Researcher: A tryptophan on a helix stands out at this site on the target, a DUF1878 domain-containing protein from Bacillaceae.

The target sequence: MNTLETQEERIDRLELYVHLLRQLVIDQEEYSLWDWAMVNQLNNQQLHSIQQILKNSVLCLMNDELKTIPFEEVSRDLKEVLKTADCPNDDDAVKLLLNKAVKMTPYRRLQYYLD

The starting nanobody: EVQLVESGGGLVQPGGSLTLSCAASGSSFSFDIMAWYRQAPGKKRELVAEILVNGGSDYMDSVKGRFTISRDNAKNSVYLQMNSLRAEDTAVYYCAAANFGSPGANFQHWGQGTLVTVSS

In silico complex, binder last:
Amino acid sequence: MNTLETQEERIDRLELYVHLLRQLVIDQEEYSLWDWAMVNQLNNQQLHSIQQILKNSVLCLMNDELKTIPFEEVSRDLKEVLKTADCPNDDDAVKLLLNKAVKMTPYRRLQYYLD
Amino acid sequence: EVQLVESGGGLVQPGGSLTLSCAASGSSFSFDIMAWYRQAPGKKRELVAEILVNGGSDYMDSVKGRFTISRDNAKNSVYLQMNSLRAEDTAVYYCAAANFGSPGANFQHWGQGTLVTVSS
């Protein structure tokens, strides 16, 4: 740790390191949602909420005994989280989020909402 | 430390059946996803079947109707019932486990593999 830098200088250095580390990711498709989260500066609670919405949707899609959650409901829930962040929260933003998620293996079945 | 241990592989004739088992140890909770992968010599590892914590499952096309994946959440175990085996099913079969929150969406834990040989 460099104790001679100011706190603002430390934040600037750490933001540079995050940017450089993003460029080192070789398989960007398997990290697509995480990269999107970093680009949109989501905090831990916001990202956790999005993951729970997506997880629940996958669980319902894959289990015949459960009712598939309608796209309108998934979209509304995602928009409510995005509204708490300083990022886009319209229909295009939801579609972009879902397009990033489906590239990741656990979420690939969310393609159902994009077809 | 989570460890996955496969068993049930062996030599079987075409048309035969095998049941693969995989037990996870070192975890106090069920994984969101458990799966079977296979790798034949000179080929890439491919997903065979997967099963979610709620029982939802999916299969690669070439095994649909022949293979059945199941899990026992209380035992942290996953099973693969393989029927109507064909020569092209010959491979090392790997058990895998992950949670939705895992970075990169890849399976985080892998077993050492069990060999299945389908030959006359």

Numbering sequentially along each chain, how do they meet?

Modeller: All structures and binding outcomes here are predictions, unsupported by experiment. Binder Asp32, Glu50 and Asp58 form salt bridges with target Lys55, Arg108 and Arg109, respectively. Binder Leu52 rests against target Val58, Leu59 and Met62, while binder Ile33 and Phe100 share target Pro106.

Researcher: Taking that nanobody as the parent sequence, what does Asn54→Ile + Gly56→Phe do in CDR2?

Modeller: Asn54 hydrogen-bonds with target Leu59 and Asn63; Gly56 grazes target Met62 and Asn63. The modelled interface deteriorates sharply, and no reliable pose emerges. Lost hydrogen bonding, added bulk or both could be responsible.

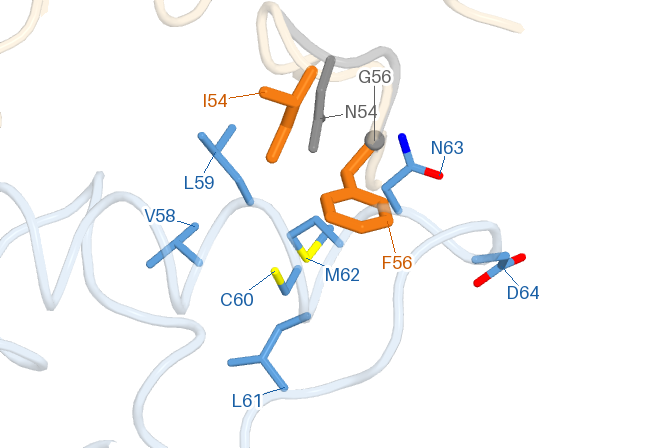
Asn54→Ile + Gly56→Phe overlaid on the parent pose near target Leu59, Met62 and Asn63, with old side chains gray, new ones orange and target residues blue. In every panel, a dashed line is a polar contact in that particular model; the discussion ignores those that don't recur across predictions.

Researcher: And Phe107→Tyr in CDR3?

Modeller: Phe107 has no consistent target contact. Predicted binding stays level. Tyrosine reaches target Thr105, apparently to little benefit.

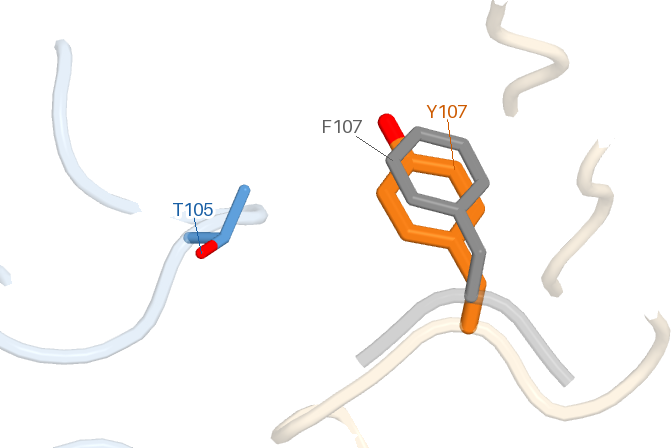
Phe107→Tyr beside target Thr105.

Researcher: What about Gly104→Ser in the same loop?

Modeller: Gly104 brushes target Tyr31 and Trp34. The modelled interface is about as good as before. Serine remains equally peripheral, although binder Pro103 gains a backbone hydrogen bond to target Trp34.

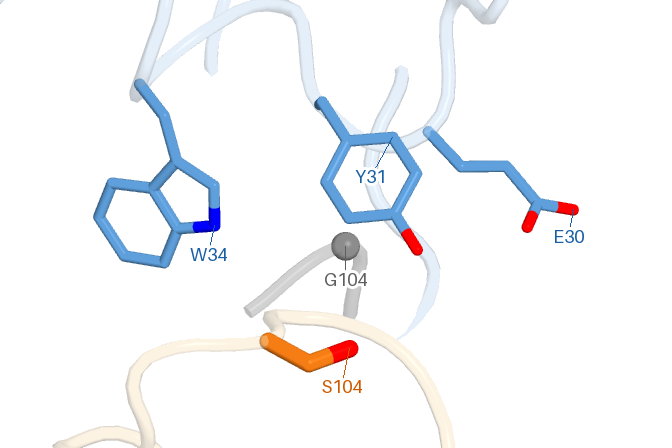
Gly104→Ser near target Glu30, Tyr31 and Trp34.

Researcher: How does Ser102→Asp + Pro103→Phe + Ala105→Pro fare?

Modeller: Ser102 and Pro103 skim target Trp34; Ala105 has no steady partner. Expected binding is essentially unchanged. All three new CDR3 residues only graze the target, around Tyr31 and Trp34, probably burying little surface.

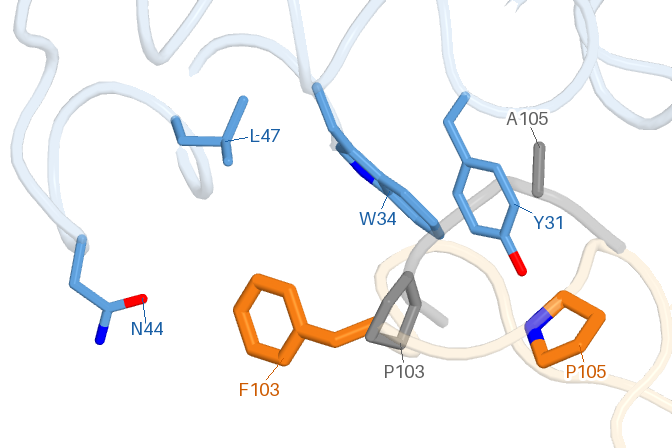
Pro103→Phe and Ala105→Pro near target Tyr31 and Trp34, with the parent overlaid on the new pose.

Researcher: And Pro103→Phe + Gly104→Ser + Ala105→Pro?

Modeller: The old residues at most brush target Tyr31 and Trp34. The modelled interface improves, and this candidate becomes the parent sequence. Phe103 lies against target Trp34 and hydrogen-bonds to it through the binder backbone. Pro105 nestles against target Glu30, Tyr31 and Met104, which Ser104 also grazes. Pro105's backbone and binder Asn106 both hydrogen-bond to target Thr105. Since serine alone makes no difference, the substitutions may seat the loop cooperatively.

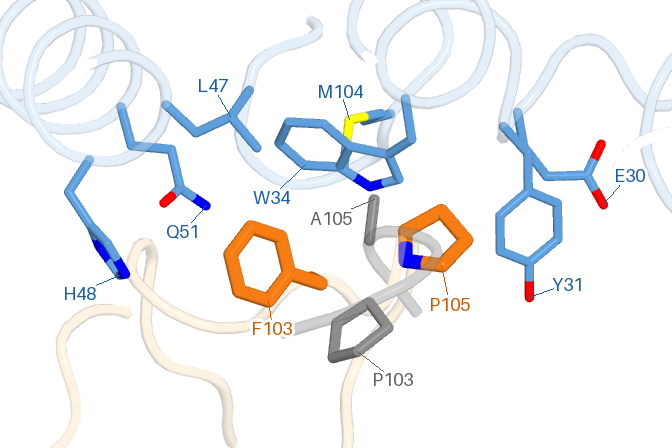
Pro103→Phe and Ala105→Pro with target Glu30, Tyr31, Trp34 and Met104.

Researcher: What does Gly101→Asp do in CDR3?

Modeller: Gly101 scarcely reaches target Gln51. This candidate is expected to be a stronger binder and is carried forward. Aspartate is just as marginal, and binder Ile33 loses target Pro106, so the contacts don't explain the gain.

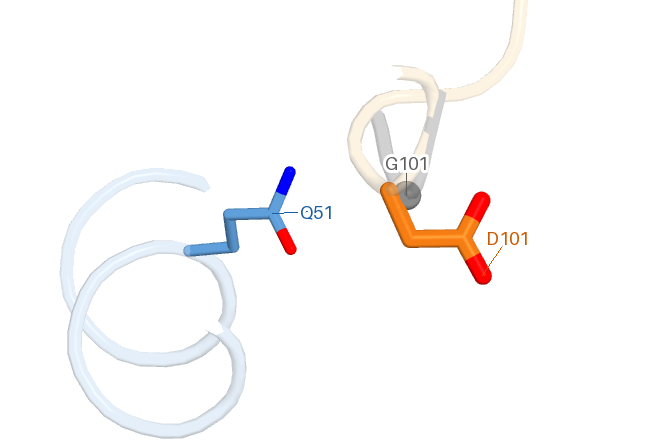
Gly101→Asp near target Gln51.

Researcher: What about Gly56→Tyr?

Modeller: This CDR2 glycine lightly touches target Met62 and Asn63. Much weaker binding is predicted, with no dependable pose. Both candidates with a ring here fare badly, suggesting tight space or a backbone shape that needs glycine.

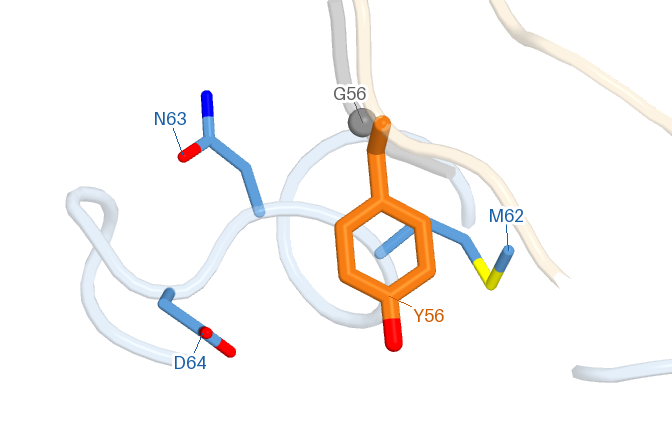
Gly56→Tyr beside target Met62, Asn63 and Asp64.

Researcher: And Phe100→Lys + Phe103→Trp + Pro105→Tyr in CDR3?

Modeller: Phe100 sits against target Lys55, Val58, Pro106 and Tyr107; Phe103 against target Trp34 and Leu47; Pro105 against target Glu30, Tyr31 and Met104. The modelled interface deteriorates severely, leaving the pose uncertain. A charge in a largely nonpolar patch or crowding by larger rings could be the cause, but their effects cannot be separated.

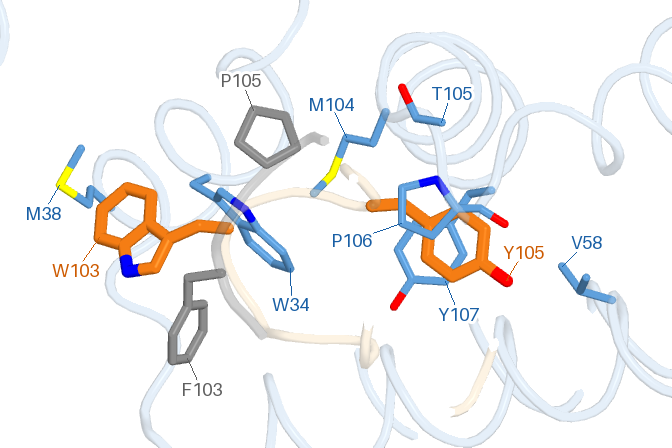
Phe103→Trp and Pro105→Tyr overlaid on the parent pose near target Trp34, Met104 and Thr105.

Researcher: How about Phe29→Ser + Ala98→Leu, in CDR1 and CDR3?

Modeller: Neither old residue steadily contacts the target. The modelled interface improves, and both substitutions join the parent sequence. Ser29 stays unengaged, while Leu98 meets target Pro106 and binder Ile33 regains it. Nonpolar cover for that proline plausibly helps, though neither substitution is tested alone.

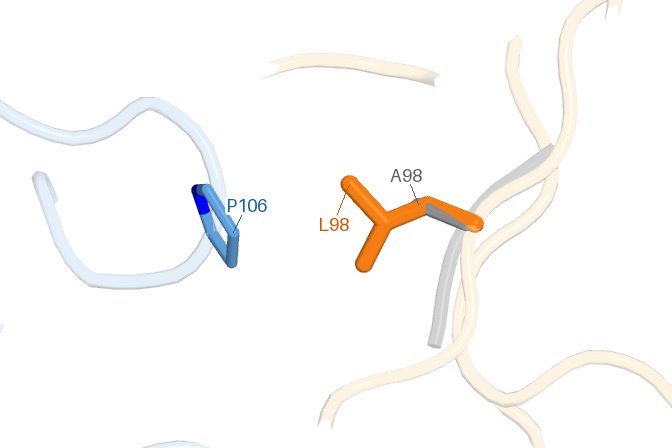
Ala98→Leu beside target Pro106.

Researcher: What follows from Phe103→Leu + Asn106→Gly?

Modeller: Phe103 spans target Trp34, Leu47, His48 and Gln51; Asn106 hydrogen-bonds to target Glu30 and Thr105. A weaker binder is expected. Leucine keeps only the tryptophan, glycine loses both bonds, and binder Pro105 loses one to target Thr105. Reduced packing and bonding may both contribute.

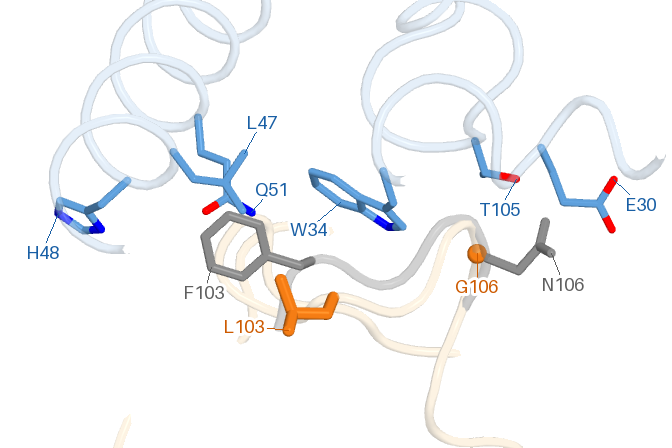
Phe103→Leu + Asn106→Gly with target Glu30, Trp34, Leu47 and Thr105.

Researcher: And Pro105→Asn?

Modeller: Pro105 contacts target Glu30, Tyr31 and Met104, with backbone bonds to target Thr105. The modelled interface deteriorates greatly. Asparagine keeps those contacts and even adds hydrogen bonds to target Glu30 and Tyr31, though binder Ile33 loses target Pro106. Stripping water from a polar amide may cost more than the new bonds repay.

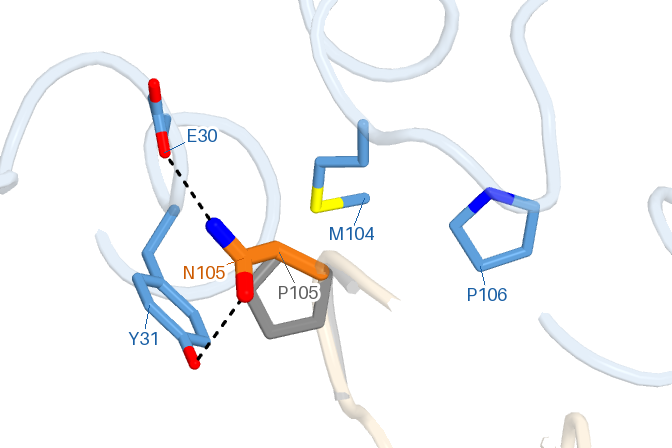
Pro105→Asn among target Glu30, Tyr31 and Met104.

Researcher: What does Ser30→Ile do in CDR1?

Modeller: Ser30 has no lasting target contact. Predicted binding holds steady. Isoleucine finds no partner either, so the position probably lies outside the interface.

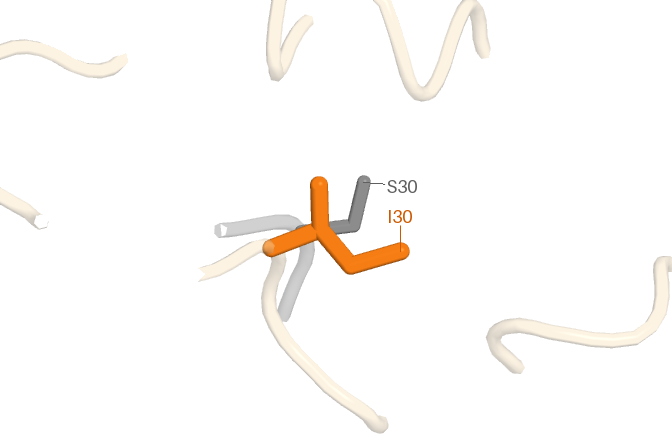
Ser30→Ile, with no target residue close enough to draw.

Researcher: And Asn106→Asp?

Modeller: Asn106 bonds with target Glu30 and Thr105. The candidate is expected to bind comparably. Aspartate keeps only the threonine bond, and binder Pro105 loses one backbone bond to that threonine, suggesting the lost bonds are dispensable.

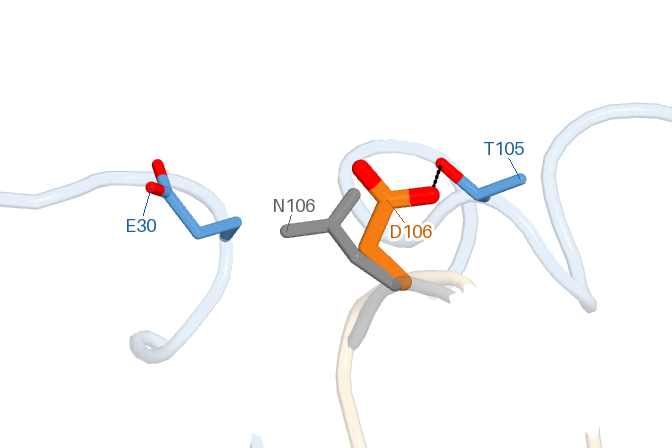
Asn106→Asp near target Glu30 and Thr105.

Researcher: How does Leu98→Phe fare?

Modeller: Leu98 leans on target Pro106. This is expected to be a far weaker binder. The ring touches target Thr105 and Pro106, and binder Phe100 and Phe107 gain contacts, but binder Phe103 loses target Trp34 and Gln51. The extra bulk may shift CDR3 off the tryptophan.

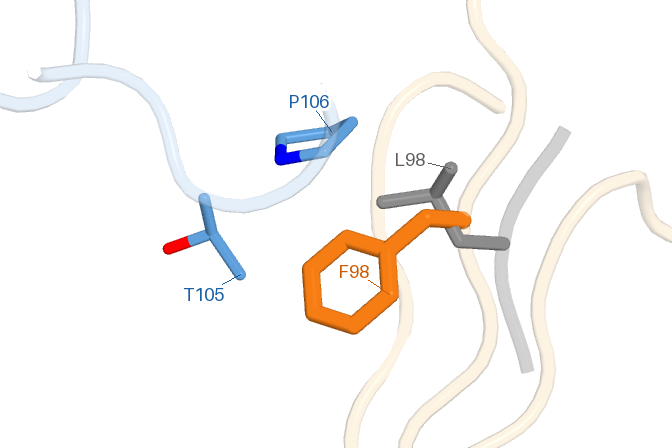
Leu98→Phe beside target Thr105 and Pro106.

Researcher: What about Phe100→Tyr + Pro105→Ala + Phe107→Tyr?

Modeller: Phe100 contacts target Gln51, Lys55, Val58, Pro106 and Tyr107. Pro105 sits by target Glu30, Tyr31 and Met104, and Phe107 now touches target Thr105. The modelled interface neither improves nor deteriorates. Tyr100 trades target Val58 for a hydrogen bond to target Pro106's backbone, while the other replacements preserve their predecessors' packing. Similar side-chain character probably explains the tolerance.

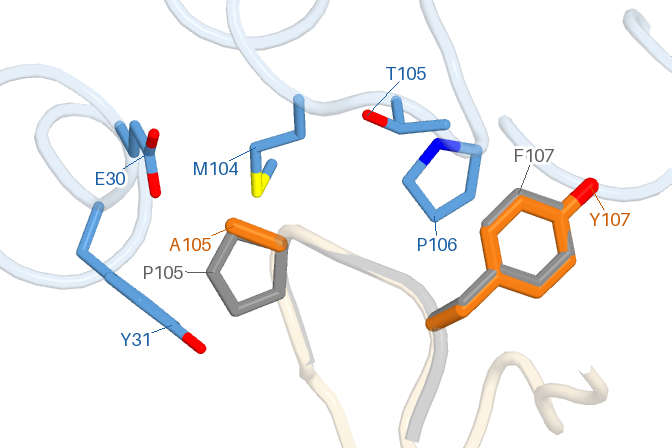
Pro105→Ala and Phe107→Tyr with target Glu30, Tyr31, Met104 and Thr105.

Researcher: And Asp101→Phe?

Modeller: Asp101 only skims target Gln51. The modelled interface deteriorates. Phenylalanine spreads over target His48, Gln51, Gln52 and Lys55, but binder Phe103 loses target Leu47, His48 and Gln51. The rings seem to compete for one helical surface.

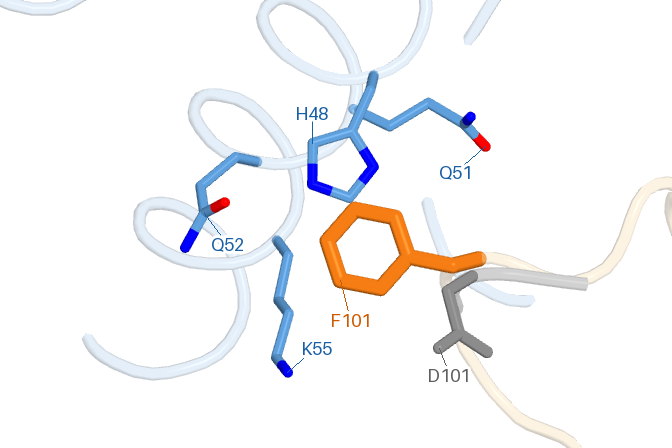
Asp101→Phe against target His48, Gln51, Gln52 and Lys55.

Researcher: Which candidate is best overall?

Modeller: The one carrying Phe29→Ser + Ala98→Leu + Gly101→Asp + Pro103→Phe + Gly104→Ser + Ala105→Pro. It has a confidently modelled interface and is expected to be a far stronger binder than the starting nanobody.

Its sequence: EVQLVESGGGLVQPGGSLTLSCAASGSSSSFDIMAWYRQAPGKKRELVAEILVNGGSDYMDSVKGRFTISRDNAKNSVYLQMNSLRAEDTAVYYCAALNFDSFSPNFQHWGQGTLVTVSS

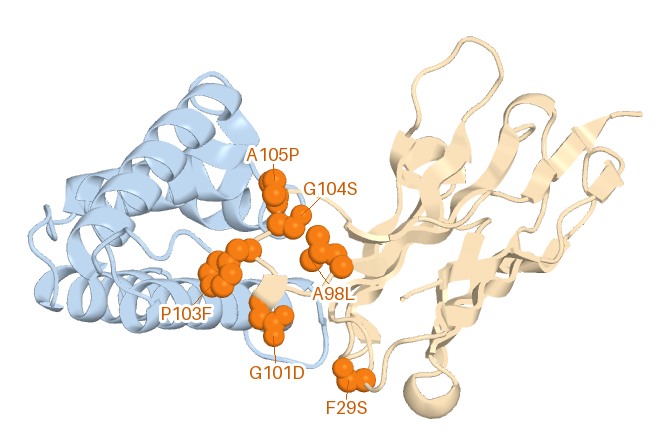
The final complex, with the target pale blue, the binder pale orange and substituted side chains as orange spheres.

Researcher: What does this target want from a binder?

Modeller: The predictions favor nonpolar CDR3 side chains of fitting size: an aromatic at 100 beside target Pro106 and Tyr107, phenylalanine at 103 on target Trp34, leucine at 98 on target Pro106, and compact proline, or perhaps alanine, at 105 by target Tyr31 and Met104. Aspartate is preferred to glycine or phenylalanine at binder position 101. The favored design also retains its acidic Asp32, Glu50 and Asp58 opposite the target's positive charges, plus nonpolar Leu52 and hydrogen-bonding Asn54, though none is varied alone.

On the binder, the predictions disfavor rings at 56, 98 and 101, and asparagine at 105. Extra contacts are a poor trade when they displace Phe103 from the target.